The target was a VapC family toxin from a type II toxin-antitoxin system of Arsenicicoccus, possibly a single domain of the protein. Its binding site was mostly helical, a stretch of hydrophobic side chains interspersed with charged ones.

Target sequence: MAIDSSIVADVLIPTPRGHRALEHLDDHDLLAPQLLAIEVLSVLRGWSASGQLPAARAGAAVDRLRALPITYVDLPPLASAVWQLRRDVTPSVAAFVVVAAGAAARW

Starting binder, a 63-residue minibinder with two helices: PVTRESIKREIKRKIKRISRLIRIKNRKIKNGSSIEEVRKQLAKAYNELKKLFILQVIVLILP

Predicted starting complex, target first:
Amino acid sequence: MAIDSSIVADVLIPTPRGHRALEHLDDHDLLAPQLLAIEVLSVLRGWSASGQLPAARAGAAVDRLRALPITYVDLPPLASAVWQLRRDVTPSVAAFVVVAAGAAARW
Amino acid sequence: PVTRESIKREIKRKIKRISRLIRIKNRKIKNGSSIEEVRKQLAKAYNELKKLFILQVIVLILP
């Protein structure tokens, strides 16, 4: 299922349809762009490198991340919506915005 | 304490704030007013939304 820019506009513009989508965000499974997994690993790496996170806990966290039932959204289908946000944020940040807007619209 | 439920609530609040900021930005464009400050506030809100998505996972994998 492709998320297009009209879904982003519906959630991010105060319309009745967008408002109702926001009300359902809490009732859905974990939905995220596939990039999320890399971002989480980057955080764990940083904490491990600074000594804040013991290696055994980091390893266990990686195993748990692998097992979490996250519904990952493929990145190429998001390209047009991500591109629309290019003047305001990086593509990696835009991917999260687009998925959040799409998740709210679906639920 | 920081819980998944509190993070989900913050995500919802952030999306509502982003929607409001976009409406303000569109009004300022129509009026020919500067949008520089609202653009900065939007960029900050977008970045915080990404951080909240990451944090939502962090609390589940590092209990």
């Amino acid at each position: 299922m492709a998320i297009d820019s009209s879904i982003v506009a519906d959630v991010l513009i105060p319309t009745p349809r967008g408002h109702r989508a926001l009300e359902h965000l809490d009732d859905h499974d974990l939905l995220a762009p596939q990039l999320l997994a890399i971002e989480v690993l980057s955080v764990l790496r940083g904490w491990s490198a600074s000594g804040q996170l013991p290696a055994a806990r980091a390893g266990a966290a990686v195993d748990r991340l692998r097992a979490l039932p996250i519904t990952y959204v493929d990145l190429p289908p998001l390209a047009s919506a991500v591109w629309q946000l290019r003047r305001d944020v990086t593509p990696s940040v835009a991917a999260f915005v687009v998925v959040a807007a799409g998740a709210a619209a679906r639920w | 304490p920081v819980t998944r439920e509190s993070i989900k609530r913050e995500i919802k609040r952030k999306i509502k704030r982003i929607s409001r900021l976009i409406r303000i930005k569109n009004r300022k464009i129509k009026n020919g007013s500067s949008i520089e400050e609202v653009r900065k506030q939007l960029a900050k809100a977008y970045n915080e939304l990404k951080k909240l998505f990451i944090l939502q996972v962090i609390v589940l994998i590092l209990p």

Binder helix 2 ran from target D88, past V93, F96 and E39, to a pocket lined by target L44, A61, R64, L65 and L68. Helix 1 lay along target L12, L22 and D26. Each design was made from the best one so far, the incumbent, and compared with it. All structures and effects came from a prediction model and its interface score, without experimental confirmation.

## Design 1: I54V+I58E+L60P

I54V+I58E+L60P, all in helix 2, was predicted to impair binding. The shorter V54 only grazed target E39, E58 put a charge against target W47, and P60 stayed on target L68. The binder also shifted. Proline disrupts helices and glutamate suits an aromatic face poorly, so either could have contributed.

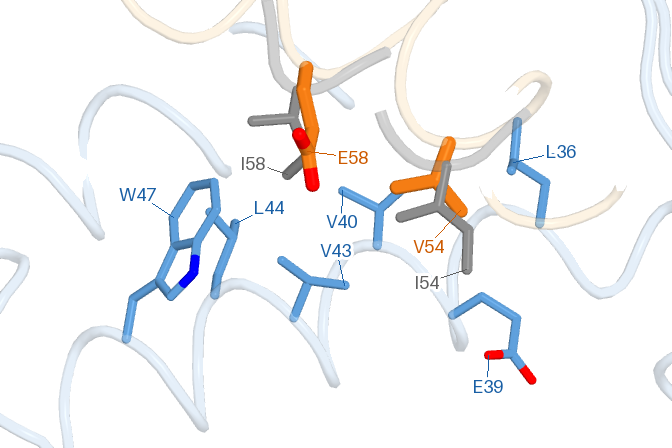
I54V and I58E near target E39, V43 and W47, with old side chains gray, new ones orange and target residues blue. These views use one predicted model apiece and draw its polar contacts as dashes; the description keeps to bonds found in a majority of the models.

## Design 2: K8T+R39Y+I54F

K8T+R39Y+I54F gave a far poorer predicted binder. T8 lost the lysine's hydrogen bond to the target D26 backbone, Y39 lost the salt bridge to target D88, and F54 lay against target V43 instead of E39. The polar losses and the added bulk may all have mattered.

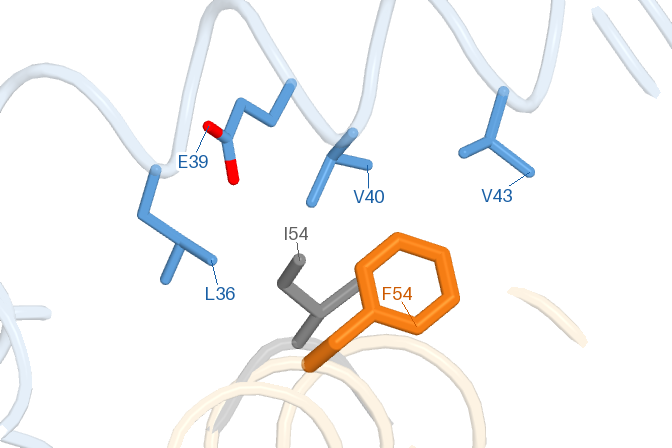
I54F beside target L36, E39, V40 and V43.

## Design 3: R4W+Q56Y+I61Y

R4W+Q56Y+I61Y was predicted to destabilize the complex greatly. W4 and Y56 both stayed on target L30, and W4 also reached target W107. However, Y61 left the pocket that isoleucine had filled, touching only target L30 and L68, and the binder moved. Tyrosine was probably too large and polar for that pocket, although it was not tested alone.

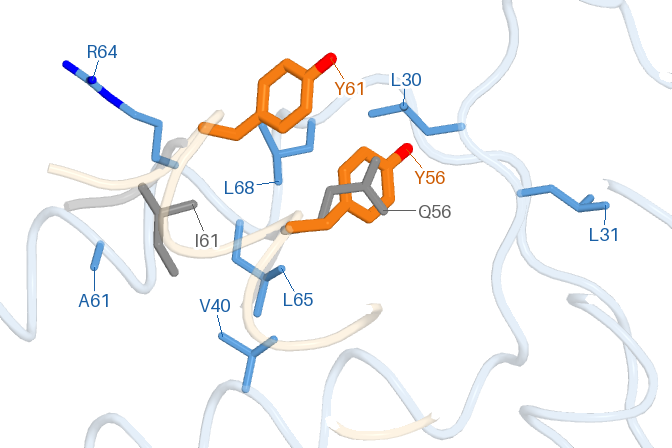
I61Y and Q56Y with target L30, A61, R64, L65 and L68.

## Design 4: R4L+I61F+L62R

With R4L+I61F+L62R, the design was predicted to bind much more weakly. F61 remained in the pocket, but R62 gave up the leucine's contacts with target L44, W47, L53 and A61, and L4 let go of target L30. Uncovering the hydrophobic patch around target W47 was a plausible part of the cost.

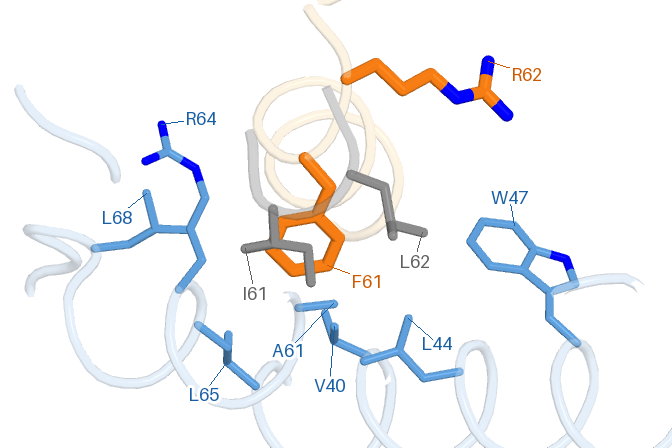
I61F and L62R near target L44, W47, A61 and L65.

## Design 5: I11E

I11E, in helix 1, was inferior by the score. The isoleucine had only brushed target L25, and the glutamate only brushed target A100, so direct contacts explained little. A charge may have been unfavorable so near nonpolar surface.

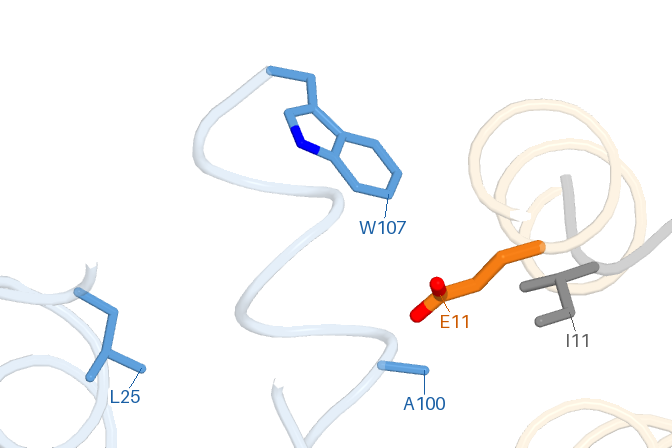
I11E with target L25, A100 and W107.

## Design 6: K50Q

K50Q, in helix 2, was predicted to improve binding and became the incumbent. Glutamine kept the contacts with target V93 and F96 but dropped the salt bridge to target E39. Elsewhere, binder I15 gained target A100 and binder Y46 gained target L85, while binder S19 and K25 lost polar contacts. The benefit may have come from this resettling more than from the glutamine's own contacts.

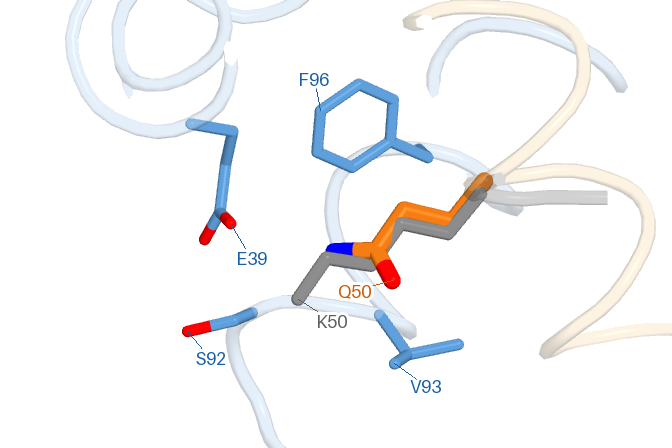
K50Q among target E39, S92, V93 and F96.

## Design 7: K25L

K25L, in helix 1, made a poorer predicted binder. The lysine had by now only a marginal contact with target D88, and leucine found no lasting partner. A positive charge near that aspartate may have helped even without a salt bridge.

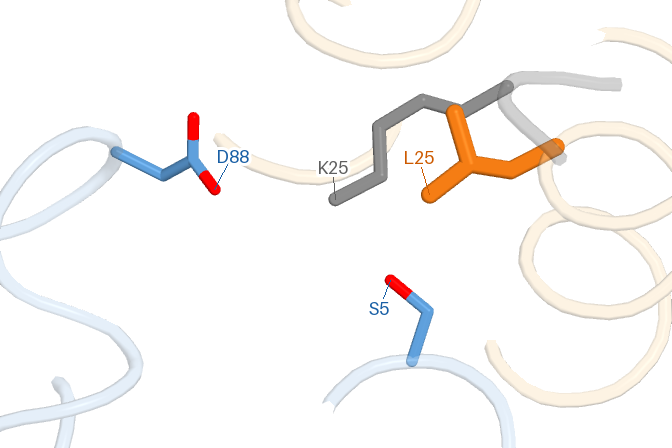
K25L near target S5 and D88.

## Design 8: K12E+S19Q+I22Q

K12E+S19Q+I22Q left predicted binding about the same and was not retained. Binder positions 12 and 22 lost their contacts with target W107 and L12 respectively, while position 19 remained at the fringe. These helix 1 contacts apparently contributed little.

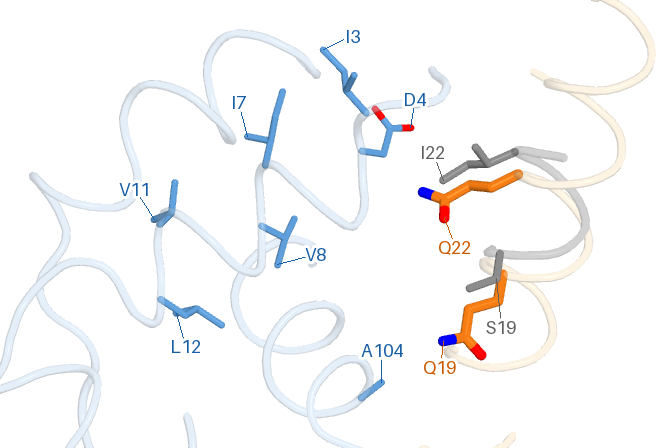
I22Q and S19Q near target I3, V8, L12 and A104.

## Design 9: P1S+F53M+P63D

P1S+F53M+P63D was predicted to stabilize the complex, and all three mutations joined K50Q in the incumbent. S1, like the proline before it, had no stable target contact. M53 kept target F96 and A100 but released A32, and the terminal D63 lost a backbone hydrogen bond to target R57. Meanwhile binder I54, V57 and I58 gained target F96, I70 and V40 respectively. Flexible methionine may have let helix 2 settle more closely, but its share was not isolated.

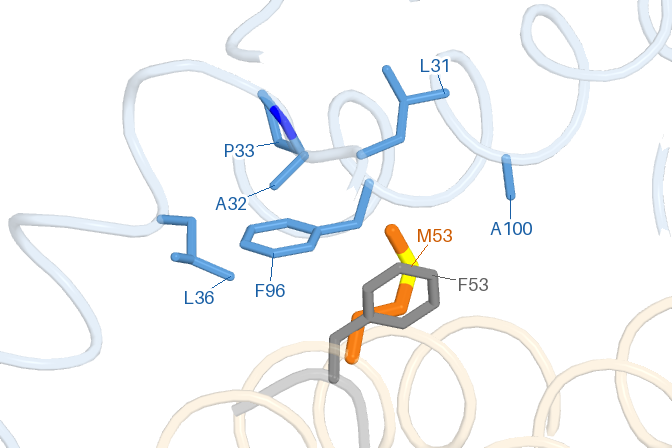
F53M with target A32, L36, F96 and A100.

## Design 10: R39Y

On its own, R39Y was predicted to impair binding. Tyrosine preserved the hydrogen bond to the target R87 backbone and lay against R87 and D88, but it could not replace the salt bridge to D88. This suggested that the charge at binder position 39 was what mattered, in keeping with design 2.

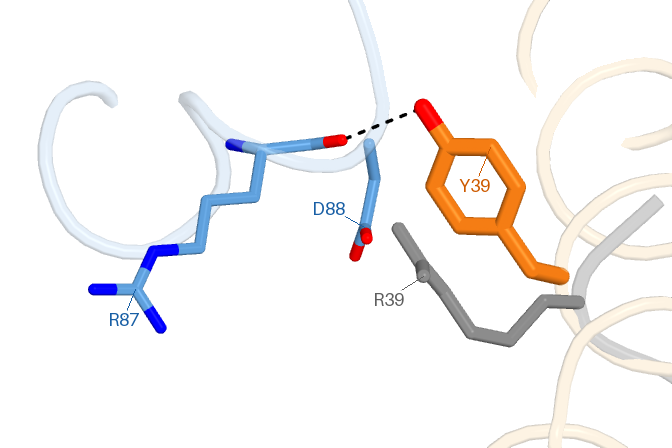
R39Y beside target R87 and D88.

## Design 11: K51G

K51G was about level by the score, and the incumbent stayed. Neither residue engaged the target, and glycine's usual cost to a helix did not show in this assessment of the interface.

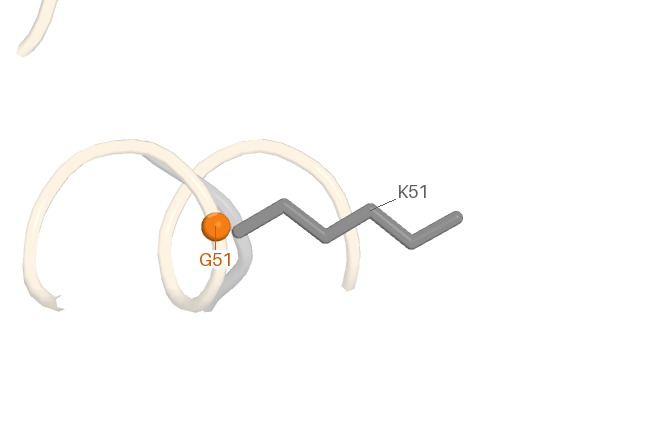
K51G, with no target residue close enough to draw.

## Design 12: S19W+I54N+L62Q

S19W+I54N+L62Q was predicted to bind far more weakly. W19 kept a hydrogen bond to the target L12 backbone but lost the one to I13. N54 retained target F96 but lost E39, and Q62 stayed on target W47 without the backbone hydrogen bond to target R57. Polar amides probably suited these hydrophobic helix 2 positions badly, though the bulky tryptophan could also have contributed.

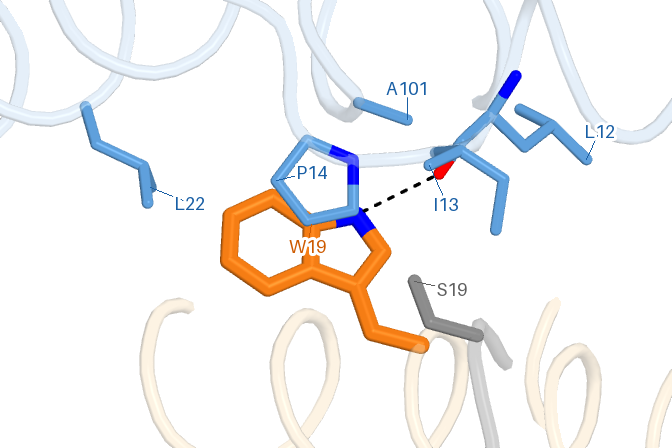
S19W near target L12, I13, P14 and L22.

## Design 13: K8Q+Q50K+Q56L

K8Q+Q50K+Q56L was inferior by the score. The restored K50 formed a salt bridge to target E39 and a hydrogen bond to target S92. Against that, Q8 lost its hold on target D26, and L56 only skimmed target L30, which binder L60 also released. Those losses may have outweighed anything the lysine offered.

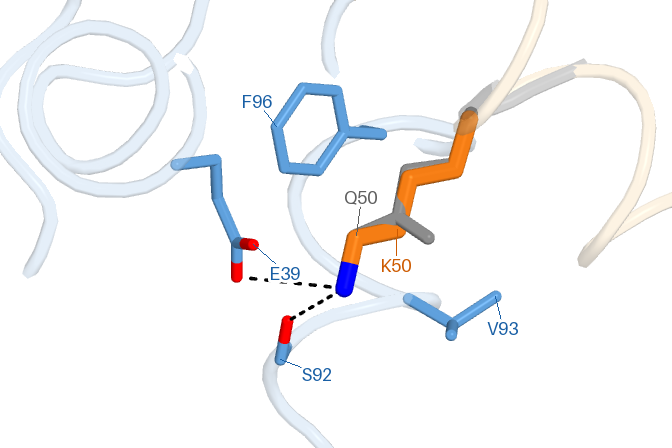
Q50K with target E39, S92, V93 and F96.

## Design 14: S19V+Y46W+Q50M

A much poorer predicted binder resulted from S19V+Y46W+Q50M. V19 lost the serine's hydrogen bonds to the target backbone, W46 exchanged target D88 for L12, and M50 stayed on target V93 and F96. Binder L49 also parted from target V97, so the larger ring at position 46 may have disturbed nearby packing, although no single mutation could be blamed.

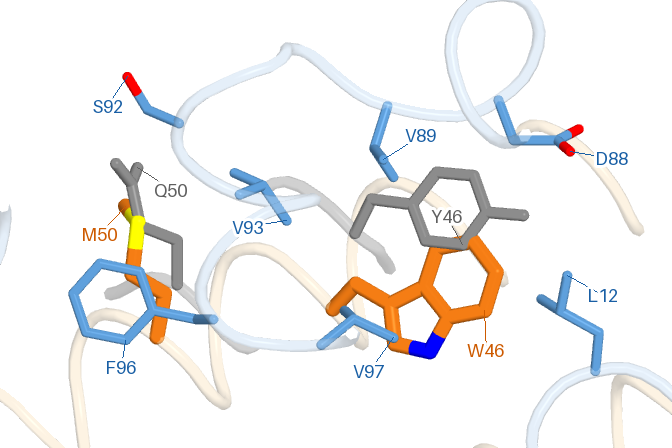
Y46W and Q50M near target L12, V89, V93, F96 and V97.

## Design 15: I18M+I61K+L62F

I18M+I61K+L62F was predicted to destabilize the complex severely. The binder could not be placed reliably, so its new contacts were unknown. Previously, binder I18 had touched target L12, binder L62 had touched target W47, and binder I61 had filled the pocket. The cost of burying lysine there was a likely factor.

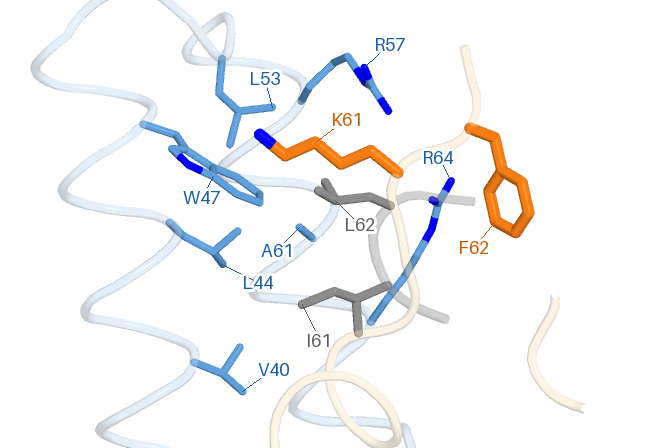
I61K and L62F laid onto the earlier design's pose, near target L44, W47, L53 and A61.

## Design 16: S19L

S19L made no appreciable difference to predicted binding and was not kept. Leucine traded the hydrogen bonds to the backbone of target L12 and I13 for a nonpolar contact with target I3. Those bonds thus seemed dispensable, which pointed toward the helix 2 mutations as the larger problem in designs 12 and 14.

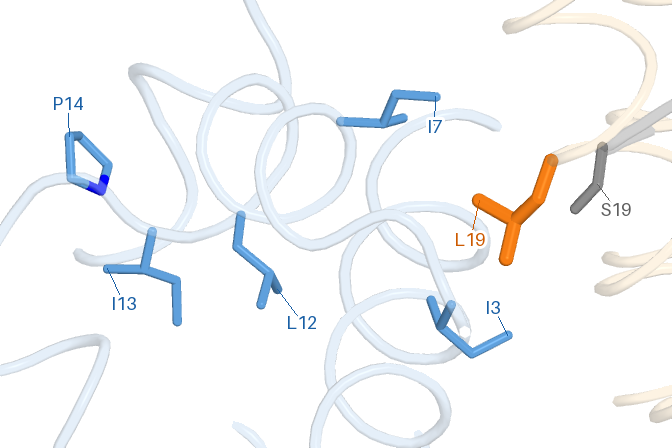
S19L with target I3, L12, I13 and P14.

## Design 17: K12R

With K12R, the design was predicted to bind about as tightly as the incumbent, which remained in place. Arginine kept the positive charge but lost the salt bridge to target D26, and binder K8 also lost its packing there. Again, helix 1 seemed able to shed contacts cheaply.

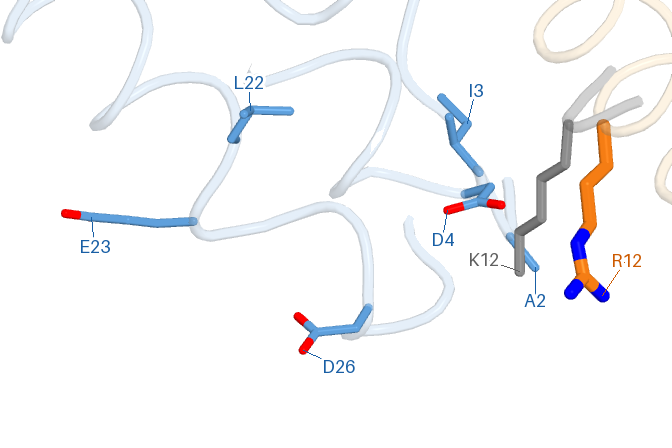
K12R near target D4, E23 and D26.

## Design 18: R4E+N47R+Q50K

R4E+N47R+Q50K was predicted to bind more tightly and became the incumbent. Binder position 4 had no lasting contact before or after, and R47 rested on target V93 as asparagine had. K50 regained the salt bridge to target E39 and hydrogen bonded to target S92. Helix 1 exchanged contacts with target L22 and D26 for A104 and W107. Because glutamine had beaten lysine in design 6, any benefit from K50 probably depended on the surrounding mutations.

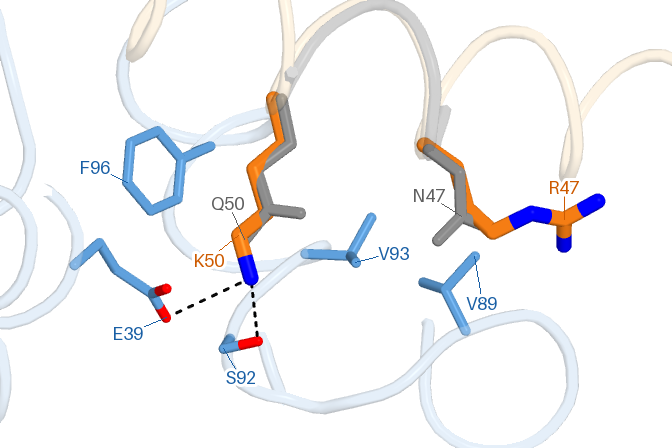
Q50K and N47R with target E39, S92, V93 and F96.

## Design 19: R23K+Y46H+I61W

R23K+Y46H+I61W was far inferior by the score, and no dependable arrangement of the complex emerged. In the incumbent, R23 had formed a salt bridge to target D4, Y46 had covered target L85, V89 and V97, and I61 had occupied the pocket. Tryptophan may have overfilled the pocket while histidine offered less nonpolar surface, but there were no contacts to confirm this.

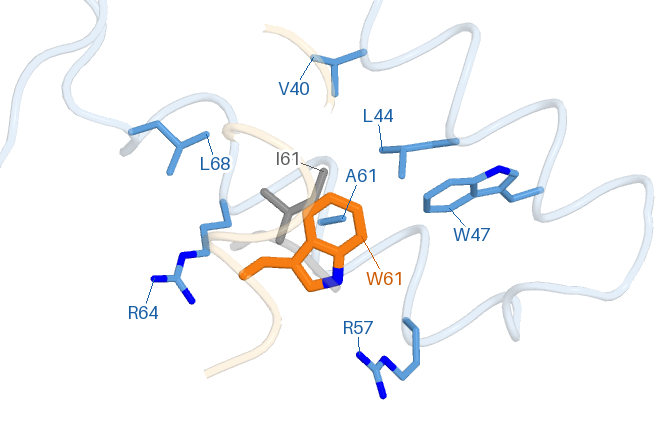
I61W near target L44, W47, A61, R64 and L68.

## The final design and what the target wanted

Design 18 was the best overall, a far better predicted binder than the start, with a confidently modelled interface. It carried P1S+R4E+N47R+F53M+P63D, with position 50 back at lysine.

Final sequence: SVTEESIKREIKRKIKRISRLIRIKNRKIKNGSSIEEVRKQLAKAYRELKKLMILQVIVLILD

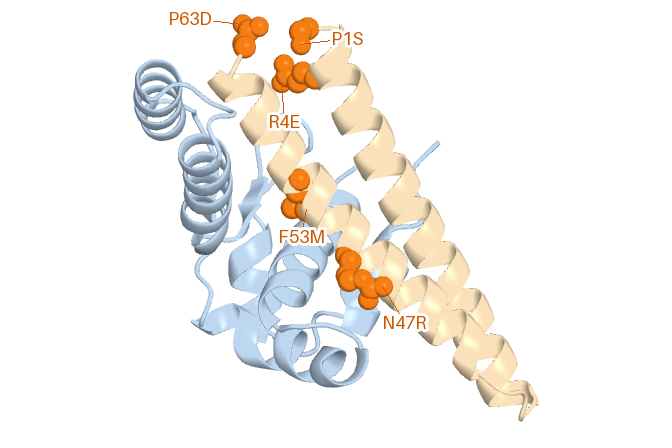
The whole final complex, with the target pale blue, the binder pale orange and side chains that differ from the start as orange spheres.

The predictions favored an interface carried by a hydrophobic face of binder helix 2. At one end, I61 filled the pocket around target L44 and L65, L62 covered target W47 and L53, and I54, V57, I58 and L60 extended the aliphatic surface. Toward the middle, the favored design had Y46 on target L85, V89 and V97, and flexible M53 on target F96 and A100.

Among polar residues, the predictions favored arginine at binder position 39, opposite target D88, and lysine over leucine at 25. Position 50 suited a long polar side chain lying across target V93 and F96, either glutamine or lysine depending on context. Positions 12, 19, 22 and 51 tolerated some substitutions.

The predictions disfavored aromatic or charged residues at binder position 61, polar ones at 62, replacement of I54 or Y46, and proline at 60, although all of this evidence came from combined mutations. Single mutations argued more directly against glutamate at position 11 and against removing the positive charges near target D88.